# Nanobody edits against an Aureimonas MarR-type protein

Target sequence: MPHLSKLTPIHIRALVRLDDGHGHMDSVGQEAERLSDAVLVACYELSRMGLVEASSGWRGTVWFRLTARGRTIREVGRT

Starting nanobody (VHH): QVQLQESGGGTVQPGGSLKLSCSAAPERTFVINFAGWFRQAPGQEREFVAGINWRRGRAYYADSVKGRFTISRDNAMNAVYLQMNSVKAEDTAVYYCAALVSRAGVTGGPAYWYWGQGTQVTVSS

This is the structural model for those sequences.
């Protein structure tokens, strides 16, 4: 179906892997080096879609976390 | 901010090889965290091809190019290269250099993608 709305199983796995829980504390996300290659590639693709964002961490590490839109999409996909 | 300049695109026969180059010019207070290549064929979405973690040098590849393409960097030159071997017609696309860049010395601050203008790679017999 429409290419723009397509999320693949690996994209969904990445959204779940970046799940920060909702104790209303902001998560710094997951470090890129702790992600599998497939999940990391998905994180780059999801970042372009506005569902994932990146930030710098200690000593130049890169971290990915869900955006607000990413959390919304993940929750819809779960239900 | 960061300026990216691609070069090396052109026409290549199936099974042939081509090397793309990208030079990055980050302002002094910015660091490259990740750099790589994305591509876009007509009528398609831009897709990830290969990337490299700048600090550790670990390379990442889309499944469609594993074993055929090699990404590398020159840390001193702030340059990123994509060696394309055993090219196929499906590799025809505009190739974009991209970098994920953040401000030096800031923990938890945002990192942003910067993009080059693109270079055309055409695989045709």
């Amino acid at each position: 179906m429409p290419h723009l709305s397509k999320l693949t199983p690996i994209h969904i796995r990445a959204l779940v892997r970046l799940d920060d829980g909702h104790g209303h504390m902001d998560s710094v996300g997951q470090e890129a080096e702790r992600l599998s290659d497939a999940v990391l590639v998905a994180c780059y693709e999801l970042s372009r879609m506005g569902l994932v964002e990146a930030s710098s961490g200690w000593r130049g590490t890169v971290w990915f976390r869900l955006t607000a839109r990413g959390r919304t999409i993940r929750e819809v996909g779960r239900t | 901010q960061v300026q990216l300049q691609e070069s090396g695109g052109g026409t290549v026969q199936p099974g042939g090889s081509l090397k793309l180059s990208c030079s990055a010019a980050p302002e002094r207070t910015f660091v490259i965290n990740f750099a790589g290549w994305f591509r876009q064929a007509p009528g398609q979405e831009r897709e990830f091809v290969a990337g490299i973690n700048w600090r550790r040098g670990r390379a990442y590849y889309a499944d469609s190019v594993k074993g055929r393409f090699t990404i590398s960097r020159d840390n001193a030159m702030n340059a990123v290269y994509l060696q394309m071997n055993s090219v196929k017609a499906e590799d025809t696309a505009v190739y974009y250099c991209a970098a994920l860049v953040s401000r030096a010395g800031v923990t938890g601050g945002p990192a942003y993608w910067y993009w080059g203008q693109g270079t055309q790679v055409t695989v045709s017999s």

The target was an HTH marR-type domain-containing protein from Aureimonas, possibly a single domain of it. The site combined a mostly helical face, including target A32, E33, D37, L40, V41, Y44 and R48, with a strand hairpin running from A54 to V62. In the starting design, CDR2 and several framework residues met the helical face, CDR1 touched both parts, and CDR3 formed backbone hydrogen bonds with target A54 and S56.

Structures and binding outcomes were predicted in silico, not measured, with outcomes taken from a model's scoring of the interface. Residues are numbered sequentially along each chain, without an antibody scheme. Each step was made on the current lead, initially the starting design, and compared with it. All edits were to the binder.

## 1. L100V/G109V

In CDR3, L100 rested against target A54, and G109 shared a backbone hydrogen bond with target S56. Replacing both with valine was predicted to impair binding, and the pair was dropped. The variant could not be placed reliably on the target, so contacts offered no explanation, and neither edit could be singled out.

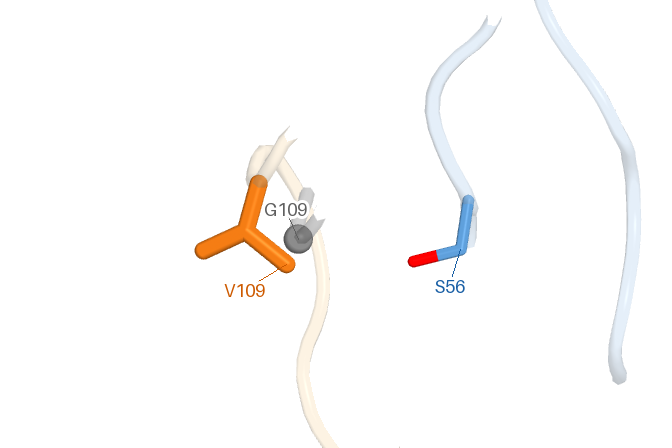
G109V beside target S56, with the old side chain in gray, the new one in orange and the target in blue. In every panel, a dashed line is a polar contact in that particular model; the text follows the consensus of the predictions, so the two can differ.

## 2. N53D/L100K

This step put charges at CDR2 N53, which hydrogen-bonded to target E33, and at L100, next to target A54. The variant was inferior by the score and was discarded. No dependable bound structure emerged. An aspartate might repel E33, and a lysine might suit its nonpolar neighbor poorly, but the two effects were not separated.

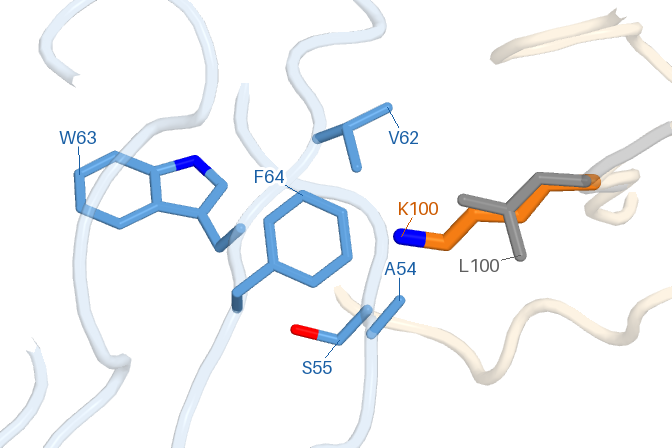
L100K, laid onto the earlier design's pose, with target A54, S55, V62, W63 and F64.

## 3. F34Y

F34 in CDR1 lay against target Y44. Adding a hydroxyl left predicted binding about the same, and the edit was not kept. Y34 instead contacted target A32 and V62 and hydrogen-bonded to E33, while binder F38 took up Y44. Losses elsewhere, including the salt bridge from binder E45 to target R48, may have offset these additions.

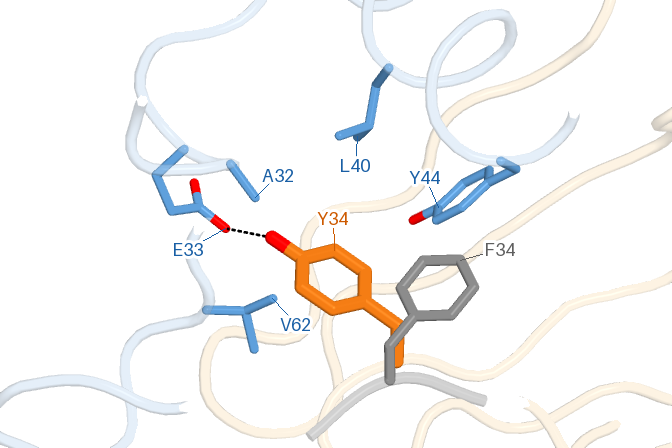
F34Y among target A32, E33, L40, Y44 and V62.

## 4. R56Y

The CDR2 residue R56 lay along target E33 and formed a salt bridge with it. Tyrosine here was computed to be neutral, so arginine stayed. Y56 touched target E33 and T61, and E33 found new polar partners in binder R58 and Y60. Neighboring residues could apparently compensate for the missing charge.

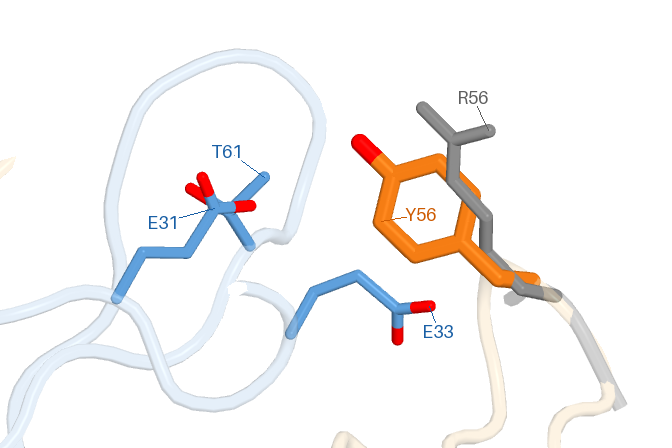
R56Y near target E31, E33 and T61.

## 5. N33R

Arginine replaced N33, a CDR1 residue in contact with target V62. The score hardly moved, and the current lead stood. R33 kept the V62 contact without finding a partner for its charge, which suggests that the longer side chain fitted but added little.

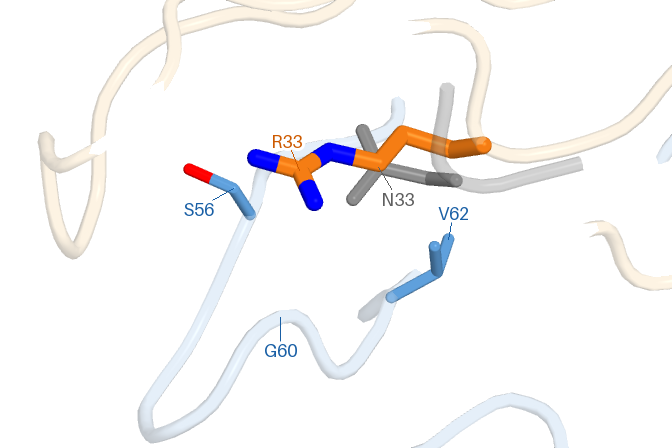
N33R with target S56, G60 and V62.

## 6. G109S

G109, paired through its backbone with target S56, became serine. There was no appreciable predicted gain or loss, and the edit was set aside. S109 preserved the pairing and added a further hydrogen bond to S56. The loop therefore did not seem to need glycine here.

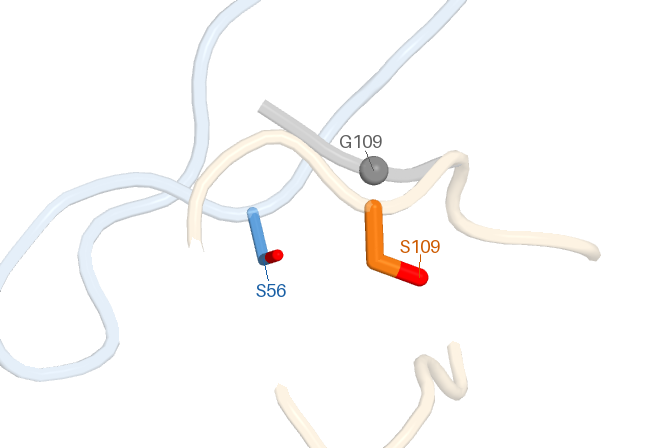
G109S next to target S56.

## 7. F34Y/G108F

F34 touched target Y44, while G108 in CDR3 bonded to the backbone of target S56. The double edit scored level with the current lead and was not adopted. Y34 stayed on Y44 this time, and F108 retained the backbone bond while reaching target V28, G57 and W63. The contacts did not explain why this extra packing brought no net benefit.

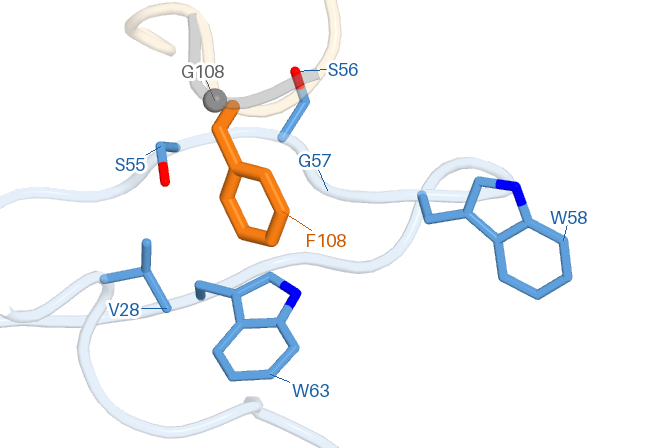
G108F with target V28, S55, S56, G57, W58 and W63.

## 8. N33I

Binder N33, beside target V62, was exchanged for the branched, nonpolar isoleucine. Predicted binding was essentially unchanged, and asparagine was retained. I33 touched target S56 as well as V62, while binder N53 lost its hydrogen bond to target E33. With amide, charged and aliphatic side chains faring alike, binder position 33 appeared permissive.

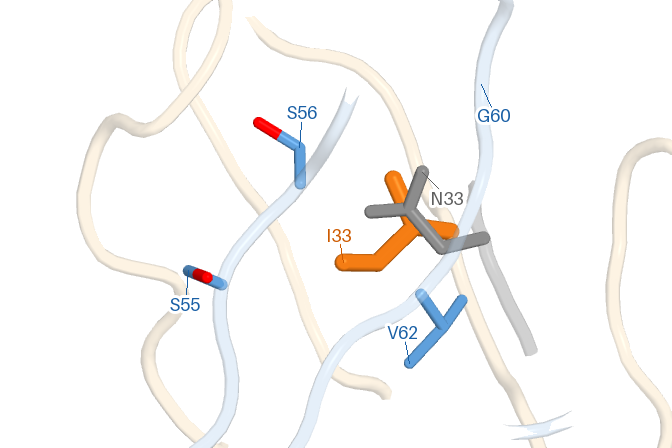
N33I beside target S55, S56, G60 and V62.

## 9. L100F

L100, in contact with target A54, was enlarged to phenylalanine. The edit was computed to be unfavorable and was rejected. The bound arrangement was too uncertain to yield contacts. Valine and lysine had also appeared in inferior variants, so leucine's particular size and shape may matter, although only this step isolated the position.

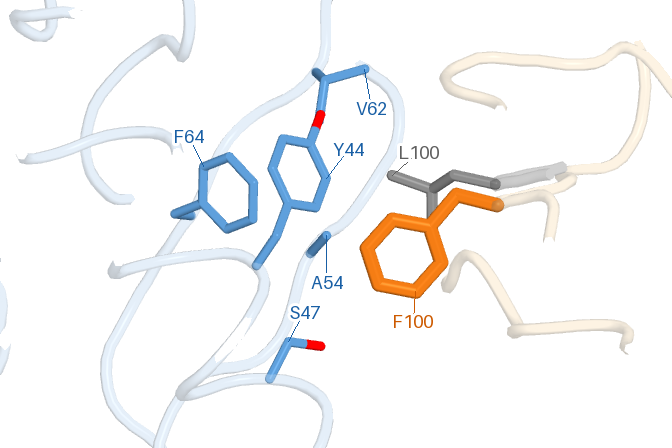
L100F with target Y44, S47, A54, V62 and F64.

## 10. N53F

An aromatic ring replaced the amide of binder N53, which hydrogen-bonded to target E33. This edit was predicted to improve binding, and the variant became the current lead. F53 settled against target A32, E33, L40 and V62, spanning the helical face and the hairpin. Covering this largely nonpolar patch probably outweighed the lost hydrogen bond.

The framework contacts also changed. Binder F38 replaced F34 against target Y44, and binder K66 gained a salt bridge to target D37, while binder E45 lost its bridge to target R48.

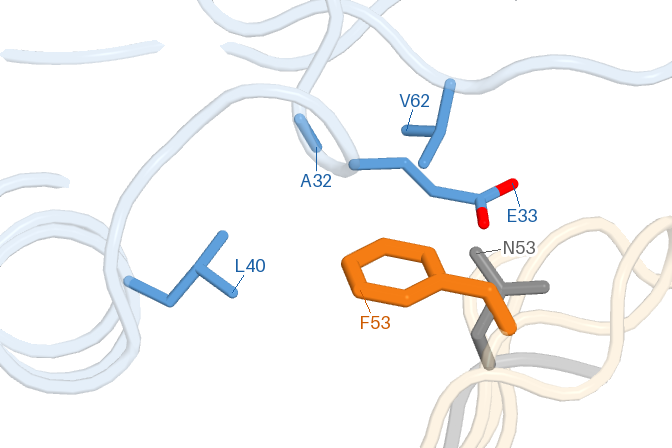
N53F among target A32, E33, L40 and V62.

## 11. G108P/A111E

Both edited residues belonged to the CDR3 backbone pairing: G108 bonded to target S56, and A111 bonded to target A54 while touching A54 and S55. The result was a predicted loss, and neither edit was carried forward.

P108 only grazed S56, consistent with proline's rigidity and lack of an amide hydrogen. E111 contacted target A54 through S56 and hydrogen-bonded to the S56 backbone, but no longer paired with A54. Disrupted pairing was the likely cause, though each edit's share was unknown.

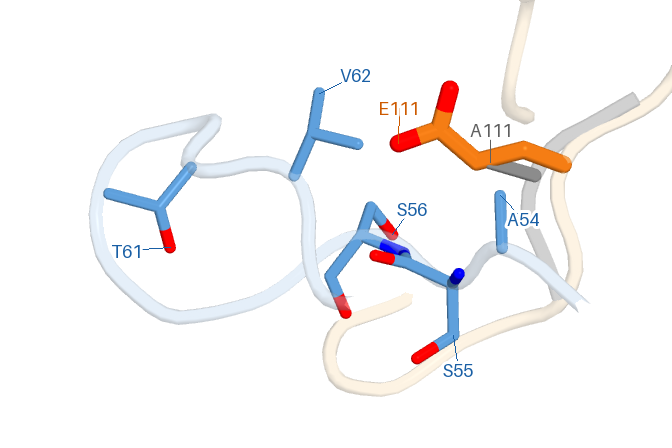
A111E with target A54, S55, S56, T61 and V62.

## 12. A111L

A111, which sat against target A54 and S55 and bonded to the A54 backbone, was changed to leucine. Superior by the score, this variant took over as the current lead. L111 kept the backbone bond and extended its contacts to target S56 and V62, while binder L100 drew away from A54. Unlike E111 in the preceding pair, leucine added nonpolar surface with the pairing intact, which plausibly accounted for the gain.

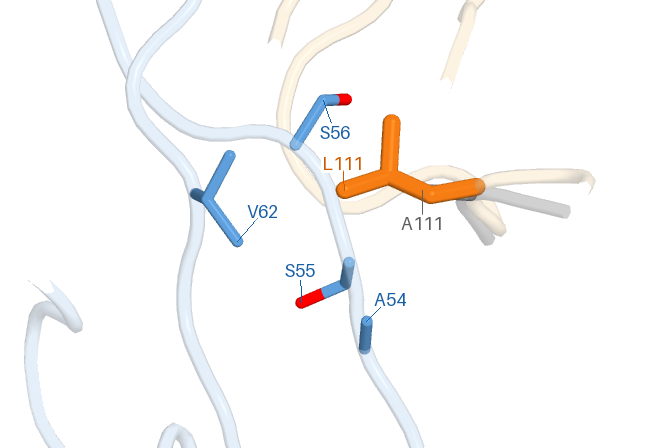
A111L against target A54, S55, S56 and V62.

## 13. S102N

S102 in CDR3 made only marginal contact with target S56. Asparagine made no clear difference to predicted binding and was not retained. N102 did form a hydrogen bond to S56, but such a bond may do little more than replace one to water.

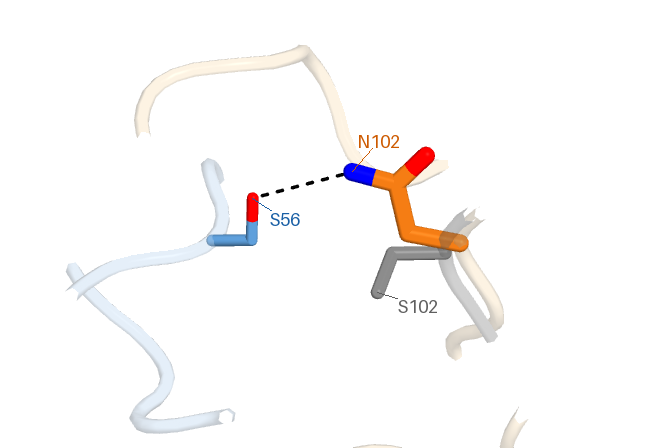
S102N near target S56.

## 14. Y60H/G109D

Y60 in CDR2 lay across target D37, L40 and V41, and G109 hydrogen-bonded to target S56. Together, the edits were computed to be favorable, and both entered the current lead.

H60 kept D37 and L40 but exchanged V41 for packing and a hydrogen bond with target Y44. Binder F34 and F48 also regained Y44, while D109 made the same bonds as glycine had. The smaller ring may have let the aromatic residues gather around Y44, but neither edit was tested alone, so the credit belonged to the pair.

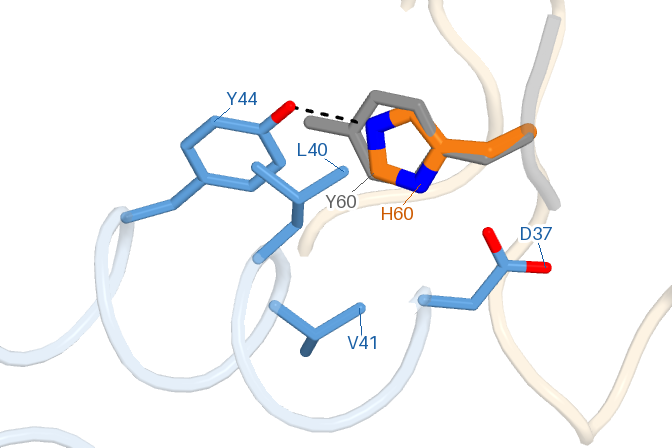
Y60H with target D37, L40, V41 and Y44.

## 15. F53E

Glutamate replaced binder F53, which covered target A32, E33, L40 and V62. A large predicted loss followed, and phenylalanine stayed. E53 scarcely reached A32, E33 and L40, and binder H60 lost its hydrogen bond to target Y44. A carboxylate was probably unsuitable twice over, being costly to bury against nonpolar residues and repelled by target E33.

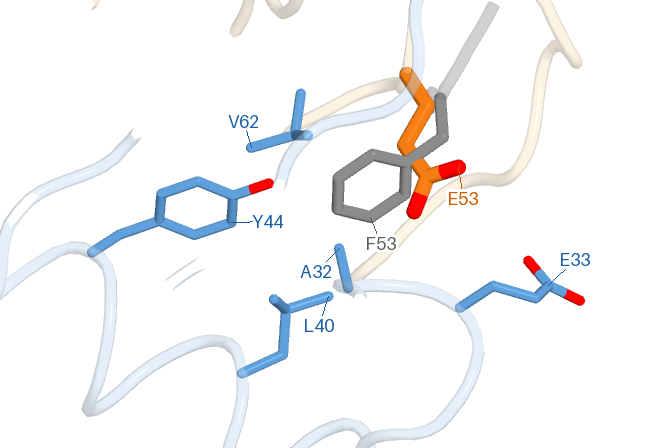
F53E among target A32, E33, L40, Y44 and V62.

## 16. F53E/D109G

The same replacement of F53, at the patch around target L40, was combined with a return to glycine at D109, which bonded to target S56. The pair was predicted to impair binding severely and was discarded. E53 merely brushed target L40 and Y44, whereas G109 kept the S56 bonds. Removing the CDR3 charge gave no rescue, pointing to a local mismatch at position 53 rather than to the binder's net charge.

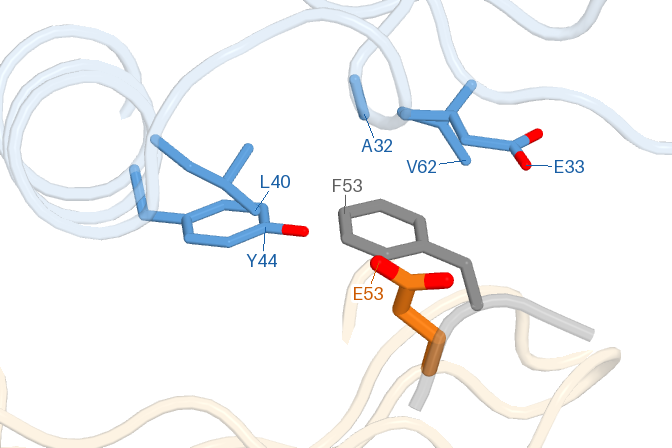
F53E in the double variant, with target A32, E33, L40, Y44 and V62.

## 17. F53L

Leucine, smaller but still nonpolar, replaced the F53 ring that contacted target A32, E33, L40 and V62. The variant was inferior by the score, leaving the current lead in place. The binder shifted on the target, and L53 lay against target D37, L40, V41 and Y44, while binder F38 and F48 lost Y44. Hydrophobicity alone seemed insufficient, and the broad ring may have been needed to reach both A32 and V62.

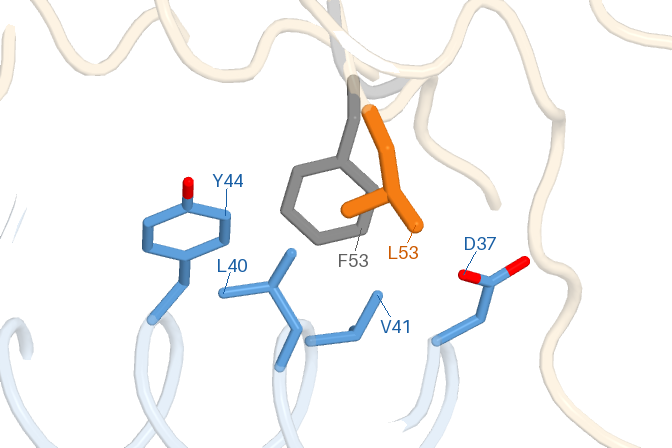
F53L, with the old binder laid onto the new pose, beside target D37, L40, V41 and Y44.

## The final design and the target's preferences

The best design was that of step 14, carrying N53F/Y60H/G109D/A111L. It was far superior to the start by the score, and its interface was predicted with moderate confidence.

Final sequence: QVQLQESGGGTVQPGGSLKLSCSAAPERTFVINFAGWFRQAPGQEREFVAGIFWRRGRAHYADSVKGRFTISRDNAMNAVYLQMNSVKAEDTAVYYCAALVSRAGVTGDPLYWYWGQGTQVTVSS

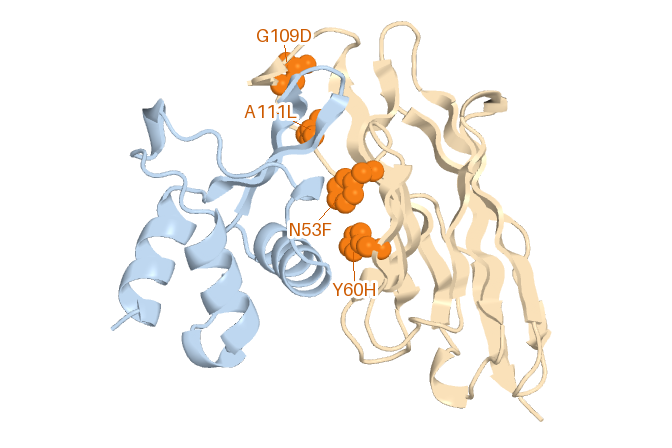
The final complex, with the target in pale blue, the binder in pale orange and the side chains that differ from the start as orange spheres.

The predictions most clearly favored phenylalanine at binder position 53, covering target A32, E33, L40 and V62. Along the hairpin, they favored intact backbone pairing from binder positions 108, 109 and 111 to target S56 and A54, with leucine at 111 adding nonpolar contact. Histidine at 60, favored together with aspartate at 109, joined binder F34, F38, F48 and W113 around target Y44. Basic binder residues complemented the target's acids, with R56 meeting E31 and E33, and R58 and K66 meeting D37. Binder positions 33, 34, 56 and 102 tolerated the replacements tried without benefiting.

The predictions argued against an acidic residue or leucine at position 53, against replacing L100, and against combinations such as G108P/A111E that broke the CDR3 backbone pairing.